# Designing a minibinder against a ferredoxin subunit

The target is the ferredoxin subunit of a non-heme iron oxygenase from Actinomycetota.

Target sequence: MTELTRLCALDDIDPEAGLRVDVGELRIALVRIDDDVYAIGDRCSHADVSLADGEVDVDDCAIECPKHGSLFSLTTGEPLSMPAVRPVPVYSIEVVGPDVMLRPAAADQAPDVPAQESS

Starting binder: PRPMTPVQLRVSAAIRKRVRELLAKRGIAYSEKELDSMVRYFLFRAKKAGLLENFRGPSDEEFDAYLRLIQ

In silico complex, binder last:
Amino acid sequence: MTELTRLCALDDIDPEAGLRVDVGELRIALVRIDDDVYAIGDRCSHADVSLADGEVDVDDCAIECPKHGSLFSLTTGEPLSMPAVRPVPVYSIEVVGPDVMLRPAAADQAPDVPAQESS
Amino acid sequence: PRPMTPVQLRVSAAIRKRVRELLAKRGIAYSEKELDSMVRYFLFRAKKAGLLENFRGPSDEEFDAYLRLIQ
């Protein structure tokens, strides 16, 4: 059975805004757009600032680095505008009831775990 | 991401034209990727400011501020 890690309550994330959460060694920016939640690395790849503090571009599904204005795709982690040139990580998450859960890295799971769709 | 609306397409083209003029005036070489990046930035700023419908691109002062920002 794949173990999910709780990051926060869905309601902790304001609409069209980011929230930084730290879990273990991971520093994650969670961003809420409509009913969807996205998770990317919170550390801007160009400057050491929090992407979760940036403004959200709903149309491009991106968040703006507050230091230099680079937009990062919430789906791919890639910078959509300069000066950033390197992507940030993208994390797999799901909403389970009121909670936002982090899926572990693609760990090798036994084929006999049919409850994998409990997300 | 959402496809651009007709207004966004029109304004994006206007921004692109104006940014090309501002770059040429300053003798700044650029790639198409860099130009796309600049257009994306100013389109986003215009959307946030609620000025999209009549926005024709950045002023000289706004563009110089942007150049300092991305340094």

All structures and binding effects here are computed predictions, and it would take experiments to confirm them.

## The edges of the interface

The first step is S37E, in the binder's second helix. In the starting design, our initial baseline, S37 rests against target S81 and M82 and hydrogen bonds to the M82 backbone.

Predicted binding is severely impaired. The variant has no reliable docked position, so the reason has to be inferred: a long, charged glutamate probably cannot fit where serine sits so close to the target's main chain.

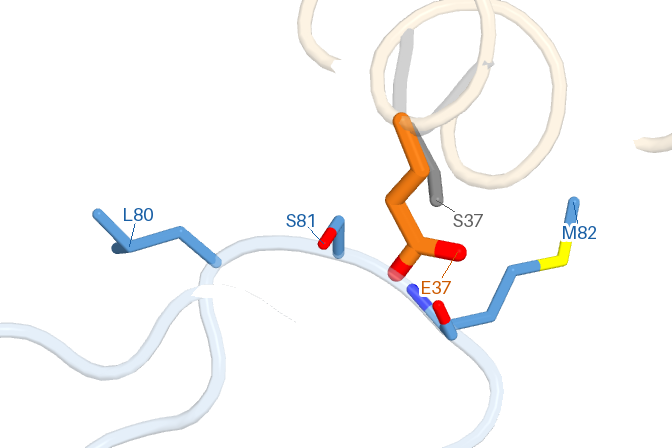
S37E laid onto the baseline pose, with the old side chain in gray, the new one in orange and target L80, S81 and M82 in blue. Dashes in these pictures mark polar contacts in a single prediction; the discussion ignores those that don't recur across predictions.

The next step pairs Q8Y with R45Y. Binder Q8, in the first helix, hydrogen bonds to target D59, while R45, in the second, only grazes target E64.

With both tyrosines, the modelled complex appears far less stable than the baseline and settles into no convincing arrangement. Bulky rings may suit this acidic surface poorly, but either mutation could be responsible.

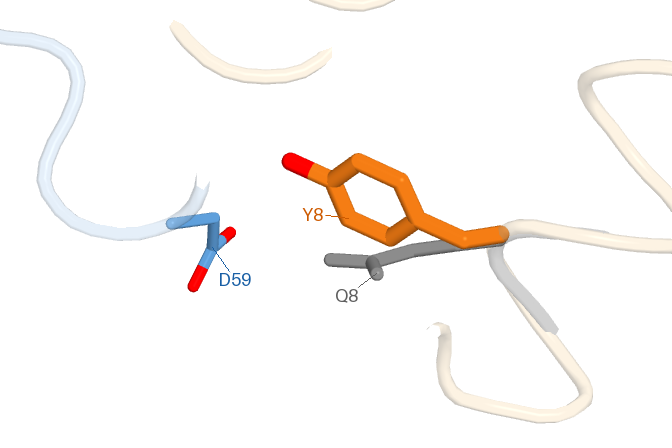
Q8Y laid onto the baseline pose, beside target D59.

K48R exchanges one positive side chain for another in the second helix. The binder's lysine lies against target E55 and forms a salt bridge with E64.

Against the baseline, predicted binding is about equivalent, and the lysine stays. Arginine still lies against E55 and now pairs with it instead of E64, apparently an even trade of salt bridges.

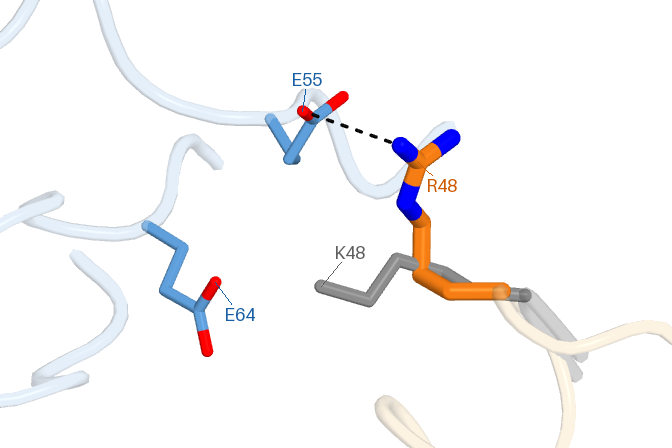
K48R with target E55 and E64.

## The second helix and its neighbors

R40N shortens a binder side chain with several roles. R40 forms a salt bridge with target D60, leans on L71 and L80, and hydrogen bonds to the L80 backbone.

The variant's computed binding is impaired. Asparagine keeps the backbone hydrogen bond but loses the salt bridge and the contact with the leucines. It is probably too short and polar to cover that patch, though this step cannot say which loss matters.

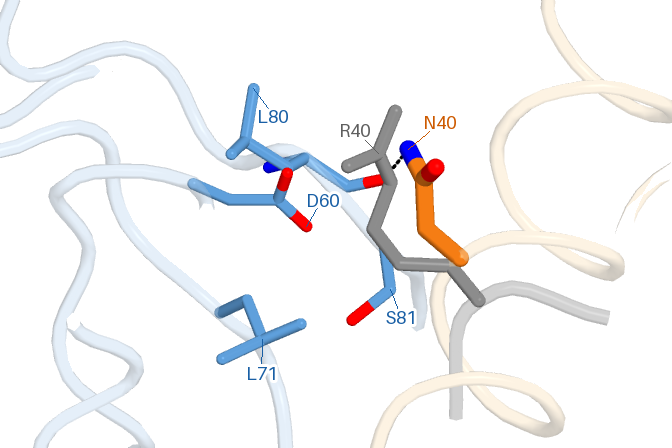
R40N with target D60, L71, L80 and S81.

R45Q and L69F come together. Binder R45 is only in light contact with target E64, and L69, in the third helix, sits against target H68.

Carrying the pair, the predicted complex appears less stable than the baseline. Yet Q45 gains a hydrogen bond to E64, and F69 reaches target G69 as well as H68. The contacts do not explain the decline.

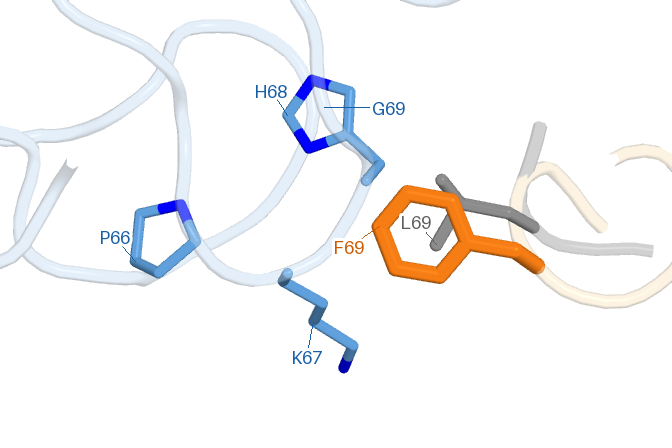
L69F with target P66, K67, H68 and G69.

F44L removes an aromatic ring from the second helix. Binder F44 spreads across target E55, V56, D57, E64 and L71.

Compared with the baseline, F44L is predicted to bind more weakly. Leucine retains only D57 and E64, and binder R40 loses its hydrogen bond to the target L80 backbone. Being hydrophobic seems insufficient here without the breadth of the ring.

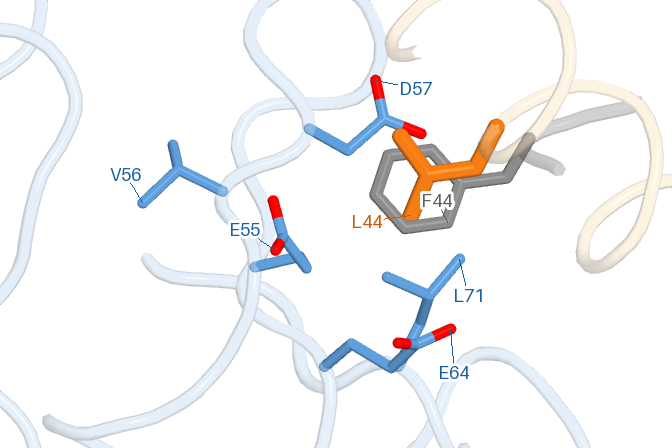
F44L with target E55, V56, D57, E64 and L71.

Y41W and Y66E replace two binder tyrosines. Y41, in the second helix, brushes target E64 and G69, and Y66, in the third, just reaches target M82.

Modelled binding is badly impaired, with no dependable placement on the target. Since neither tyrosine contributes much direct contact, the cause may be crowding by tryptophan or a glutamate that disturbs the binder's own fold.

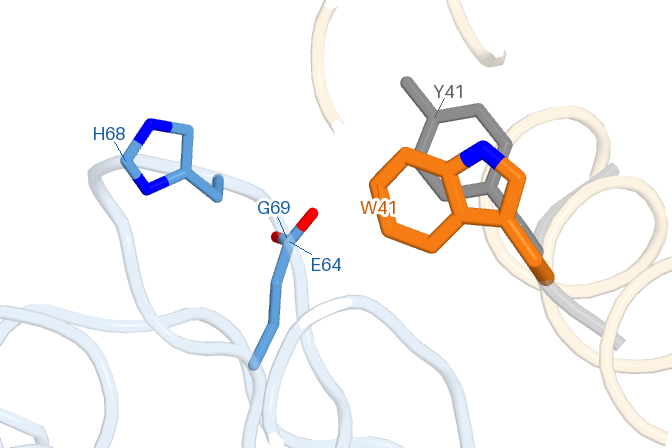
Y41W with target E64, H68 and G69.

E34P and F44M both fall in the second helix. Binder E34 rests on target M82, and F44 covers the patch running from E55 and D57 across to E64 and L71.

With these mutations, the computed complex looks much less stable than the baseline, and its geometry is uncertain. Proline could distort the helix, and methionine lacks the ring's flat face, but their effects cannot be separated.

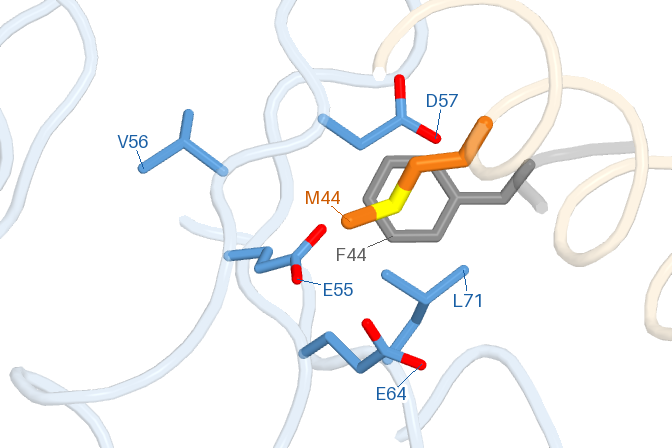
F44M with target E55, V56, D57, E64 and L71.

F44R puts a positive charge where the binder's ring touches acidic E55, D57 and E64 on the target, along with V56 and L71.

Relative to the baseline, the prediction is weaker binding. Arginine forms a salt bridge with E64 and stays against D57 and L71, but lets go of E55 and V56. The charge pair apparently does not repay the lost coverage.

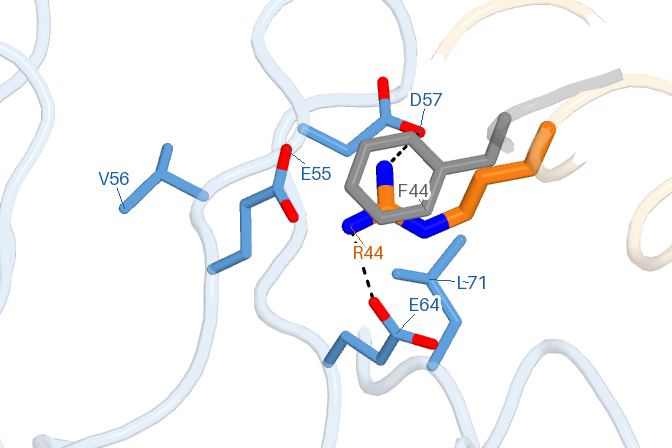
F44R with target E55, V56, D57, E64 and L71.

## Facing target L71, L80 and E64

R40L and Y41H change adjacent binder residues. R40 bridges to target D60, touches L71 and L80 and bonds to the L80 backbone, while Y41 skims E64 and G69.

Predicted binding is improved, and this variant becomes the baseline. L40 gives up arginine's polar bonds but keeps both target leucines, and H41 has only a glancing contact with G69. Together with R40N, this suggests that covering the leucines matters more than pairing with D60, although the histidine may share the credit.

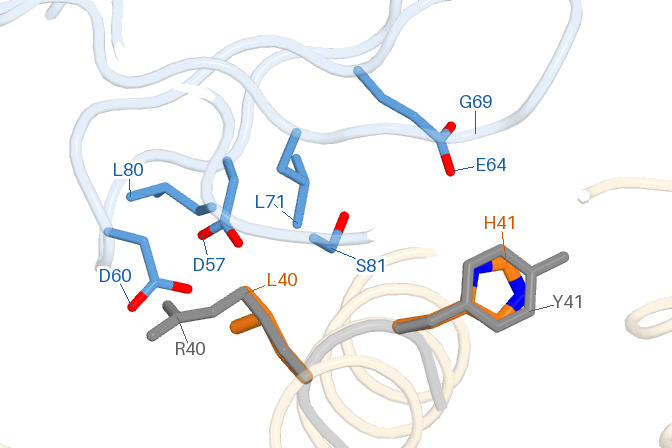
R40L and Y41H with target D60, E64, G69, L71 and L80.

From there, a step combines L40F with R45H. Binder L40 sits on target L71 and L80, and in this baseline R45 forms a salt bridge with target E64.

Carrying both, the modelled complex appears far less stable than the baseline. F40 touches L80 but loses L71, while H45 hydrogen bonds to E64. The rigid phenyl ring may be unable to settle against both leucines.

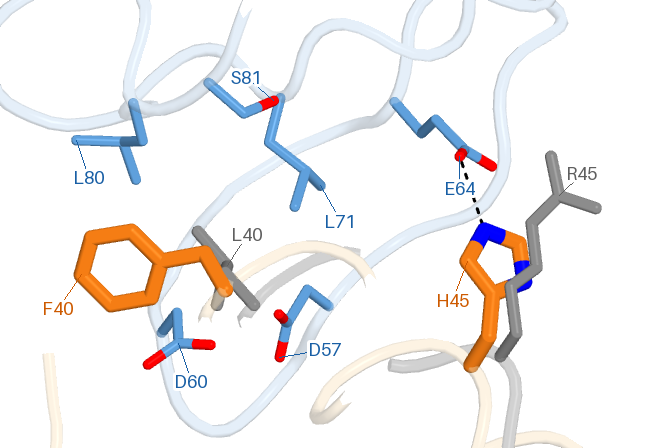
L40F and R45H with target D60, E64, L71 and L80.

R45H is then made alone, leaving binder L40 in place and replacing the arginine that pairs with target E64.

Set against the baseline, it is predicted to bind more strongly, and it is carried forward. H45 trades the salt bridge for a hydrogen bond to E64, perhaps benefiting from a shorter side chain that is easier to hold in place. The result also points to L40F as the source of the previous step's large loss.

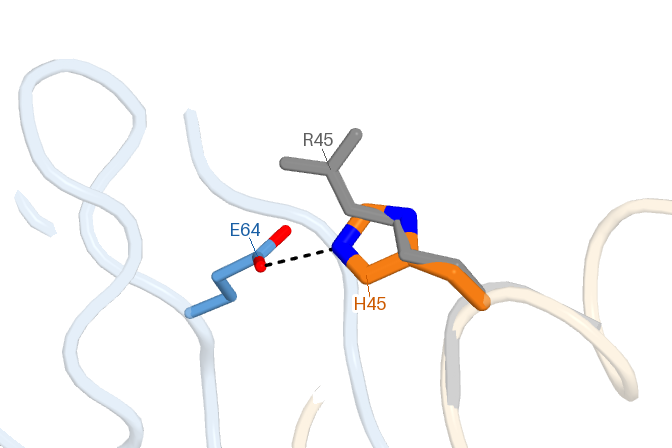
R45H with target E64.

## The target's acidic patch

H41Y restores the binder's original tyrosine, this time alongside F44R. H41 now lightly touches target E64, and F44 still spans E55, V56, D57, E64 and L71.

Computed binding is greatly impaired. R44 forms salt bridges with D57 and E64 and touches L71, but Y41 finds no lasting contact. Elsewhere, binder Q8 and H45 lose their hydrogen bonds to target D59 and E64, and binder K47 loses its bridge to D57. The arginine may be competing for acids that already have partners.

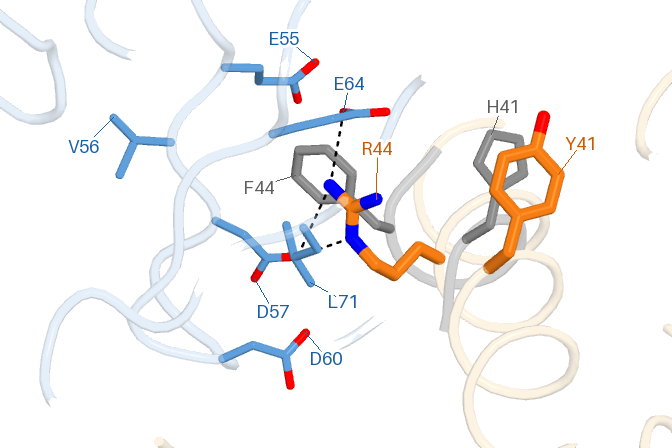
F44R and H41Y with target E55, V56, D57, E64 and L71.

L40R with F44R places arginines at two hydrophobic binder positions. L40 covers target L71 and L80, and F44 covers the adjoining surface out to E55.

The predicted complex appears much less stable than the baseline. R40 regains target D60 and the L80 backbone bond but misses L71, while R44 touches L71 and bridges to D57 and E64. Binder R2 loses its salt bridge to target D34, and the Q8 and H45 hydrogen bonds disappear again. New charge pairs seem to come at the expense of the wider fit.

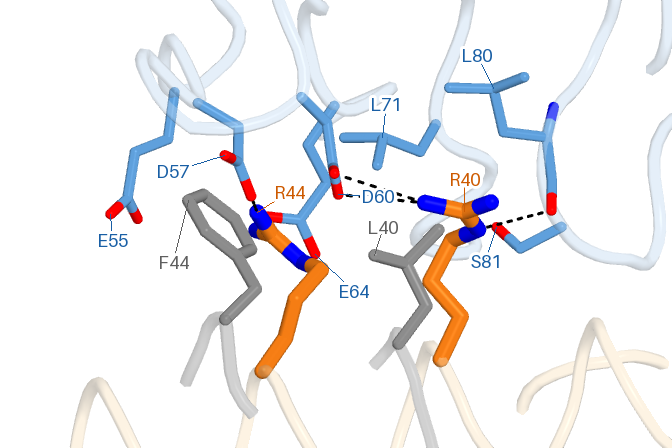
F44R and L40R with target D57, D60, E64, L71 and L80.

R2E reverses a charge in the binder's opening loop, and F44Y adds a hydroxyl to the ring lying across the acidic patch. R2 forms a salt bridge with target D34 and lies against D59, their backbones joined by a hydrogen bond.

Versus the baseline, predicted binding is far weaker, and no trustworthy pose emerges. Glutamate would plausibly be repelled by D34 and D59, but the tyrosine could also contribute.

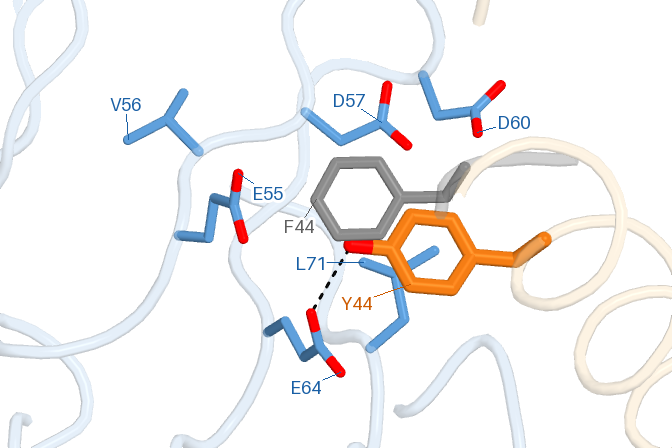
F44Y with target E55, V56, D57, D60, E64 and L71.

K48F puts an aromatic ring in place of the binder lysine that rests on target E55 and pairs with E64.

The variant's modelled binding is severely impaired, leaving its position on the target unresolved. Since arginine is tolerated here in the starting design, the likely requirement is a positive charge beside these glutamates.

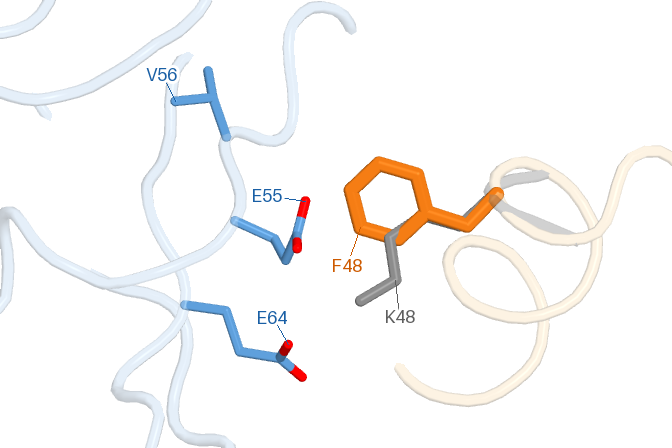
K48F laid onto the baseline pose, with target E55, V56 and E64.

## From target M82 across to E55

M38F and H45Q change two sites along the second helix. Binder M38 lies against target M82, and H45 hydrogen bonds to target E64.

With this pair, the computed complex appears more stable than the baseline, and both mutations are kept. The partners are unchanged: F38 rests on M82 and Q45 bonds to E64. Aromatic rings often pack well against methionine, which could explain the gain, but neither mutation is tested alone. Q45 also appears in the earlier, unfavorable pairing with L69F, so its own contribution remains uncertain.

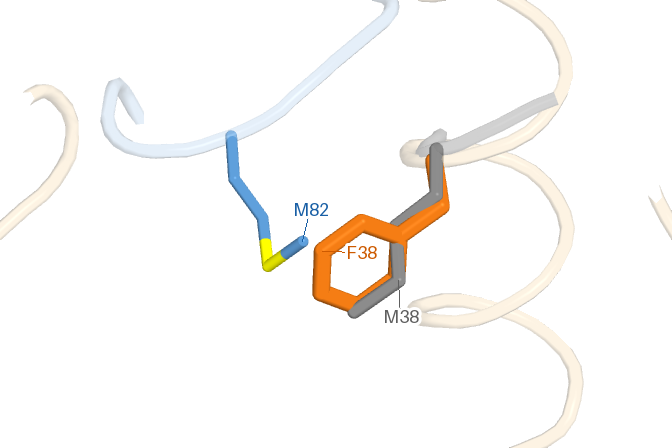
M38F with target M82.

F44Y now comes by itself, adding only a hydroxyl to the binder ring that contacts target E55, V56, D57, E64 and L71.

Next to the baseline, it is predicted to bind far more weakly. Tyrosine keeps D57, E64 and L71 but loses E55 and V56, as leucine and arginine do. Accommodating the hydroxyl may shift the ring out of a close fit.

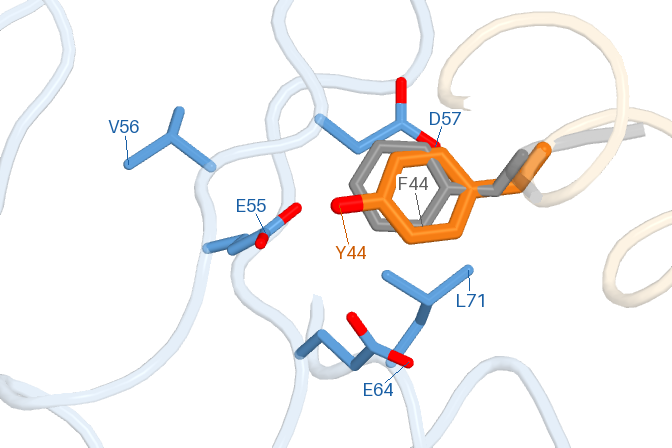
F44Y with target E55, V56, D57, E64 and L71.

## What this target wants from a binder

The best design differs from the start by M38F, R40L, Y41H and R45Q, the last reached by way of histidine. It is predicted to bind far better than the starting design, with a confidently modelled interface.

Final binder: PRPMTPVQLRVSAAIRKRVRELLAKRGIAYSEKELDSFVLHFLFQAKKAGLLENFRGPSDEEFDAYLRLIQ

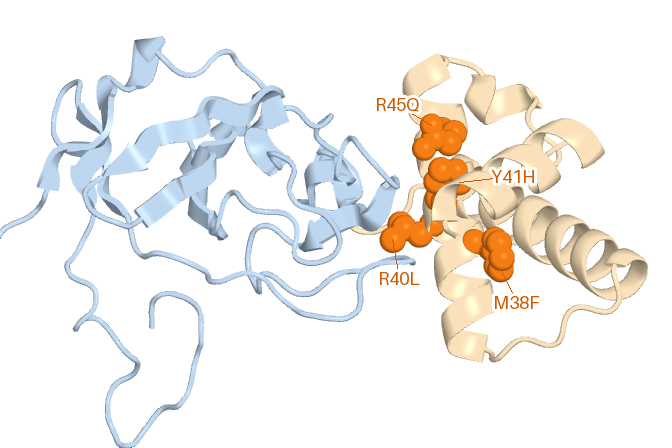
The whole final complex, with the target in pale blue, the binder in pale orange and the side chains that differ from the start as orange spheres.

The predictions favor an interface carried by the binder's second helix, with closely fitting hydrophobic side chains at its center. Position 44 prefers phenylalanine, despite the acids around it, over leucine, arginine or tyrosine. At position 40, leucine covers target L71 and L80 and does well in combination with H41, while asparagine and phenylalanine fare poorly. Around target M82, the favored design keeps a small serine at 37 and places phenylalanine at 38, supported by binder E34 and I70.

Around that center, the predictions favor polar and positive partners for the target's acids. Binder R2 pairs with target D34, Q8 with D59, K47 with D57, D59 and D60, and K48 with E55 and E64. Position 48 accepts lysine or arginine, whereas the best designs use a neutral hydrogen bond donor, histidine or glutamine, at 45.

The models argue against glutamate at 37, an aromatic ring in place of the charge at 48 and, less certainly, a charge reversal at 2. Most consistently, they disfavor giving up F44, even when its replacement makes new salt bridges.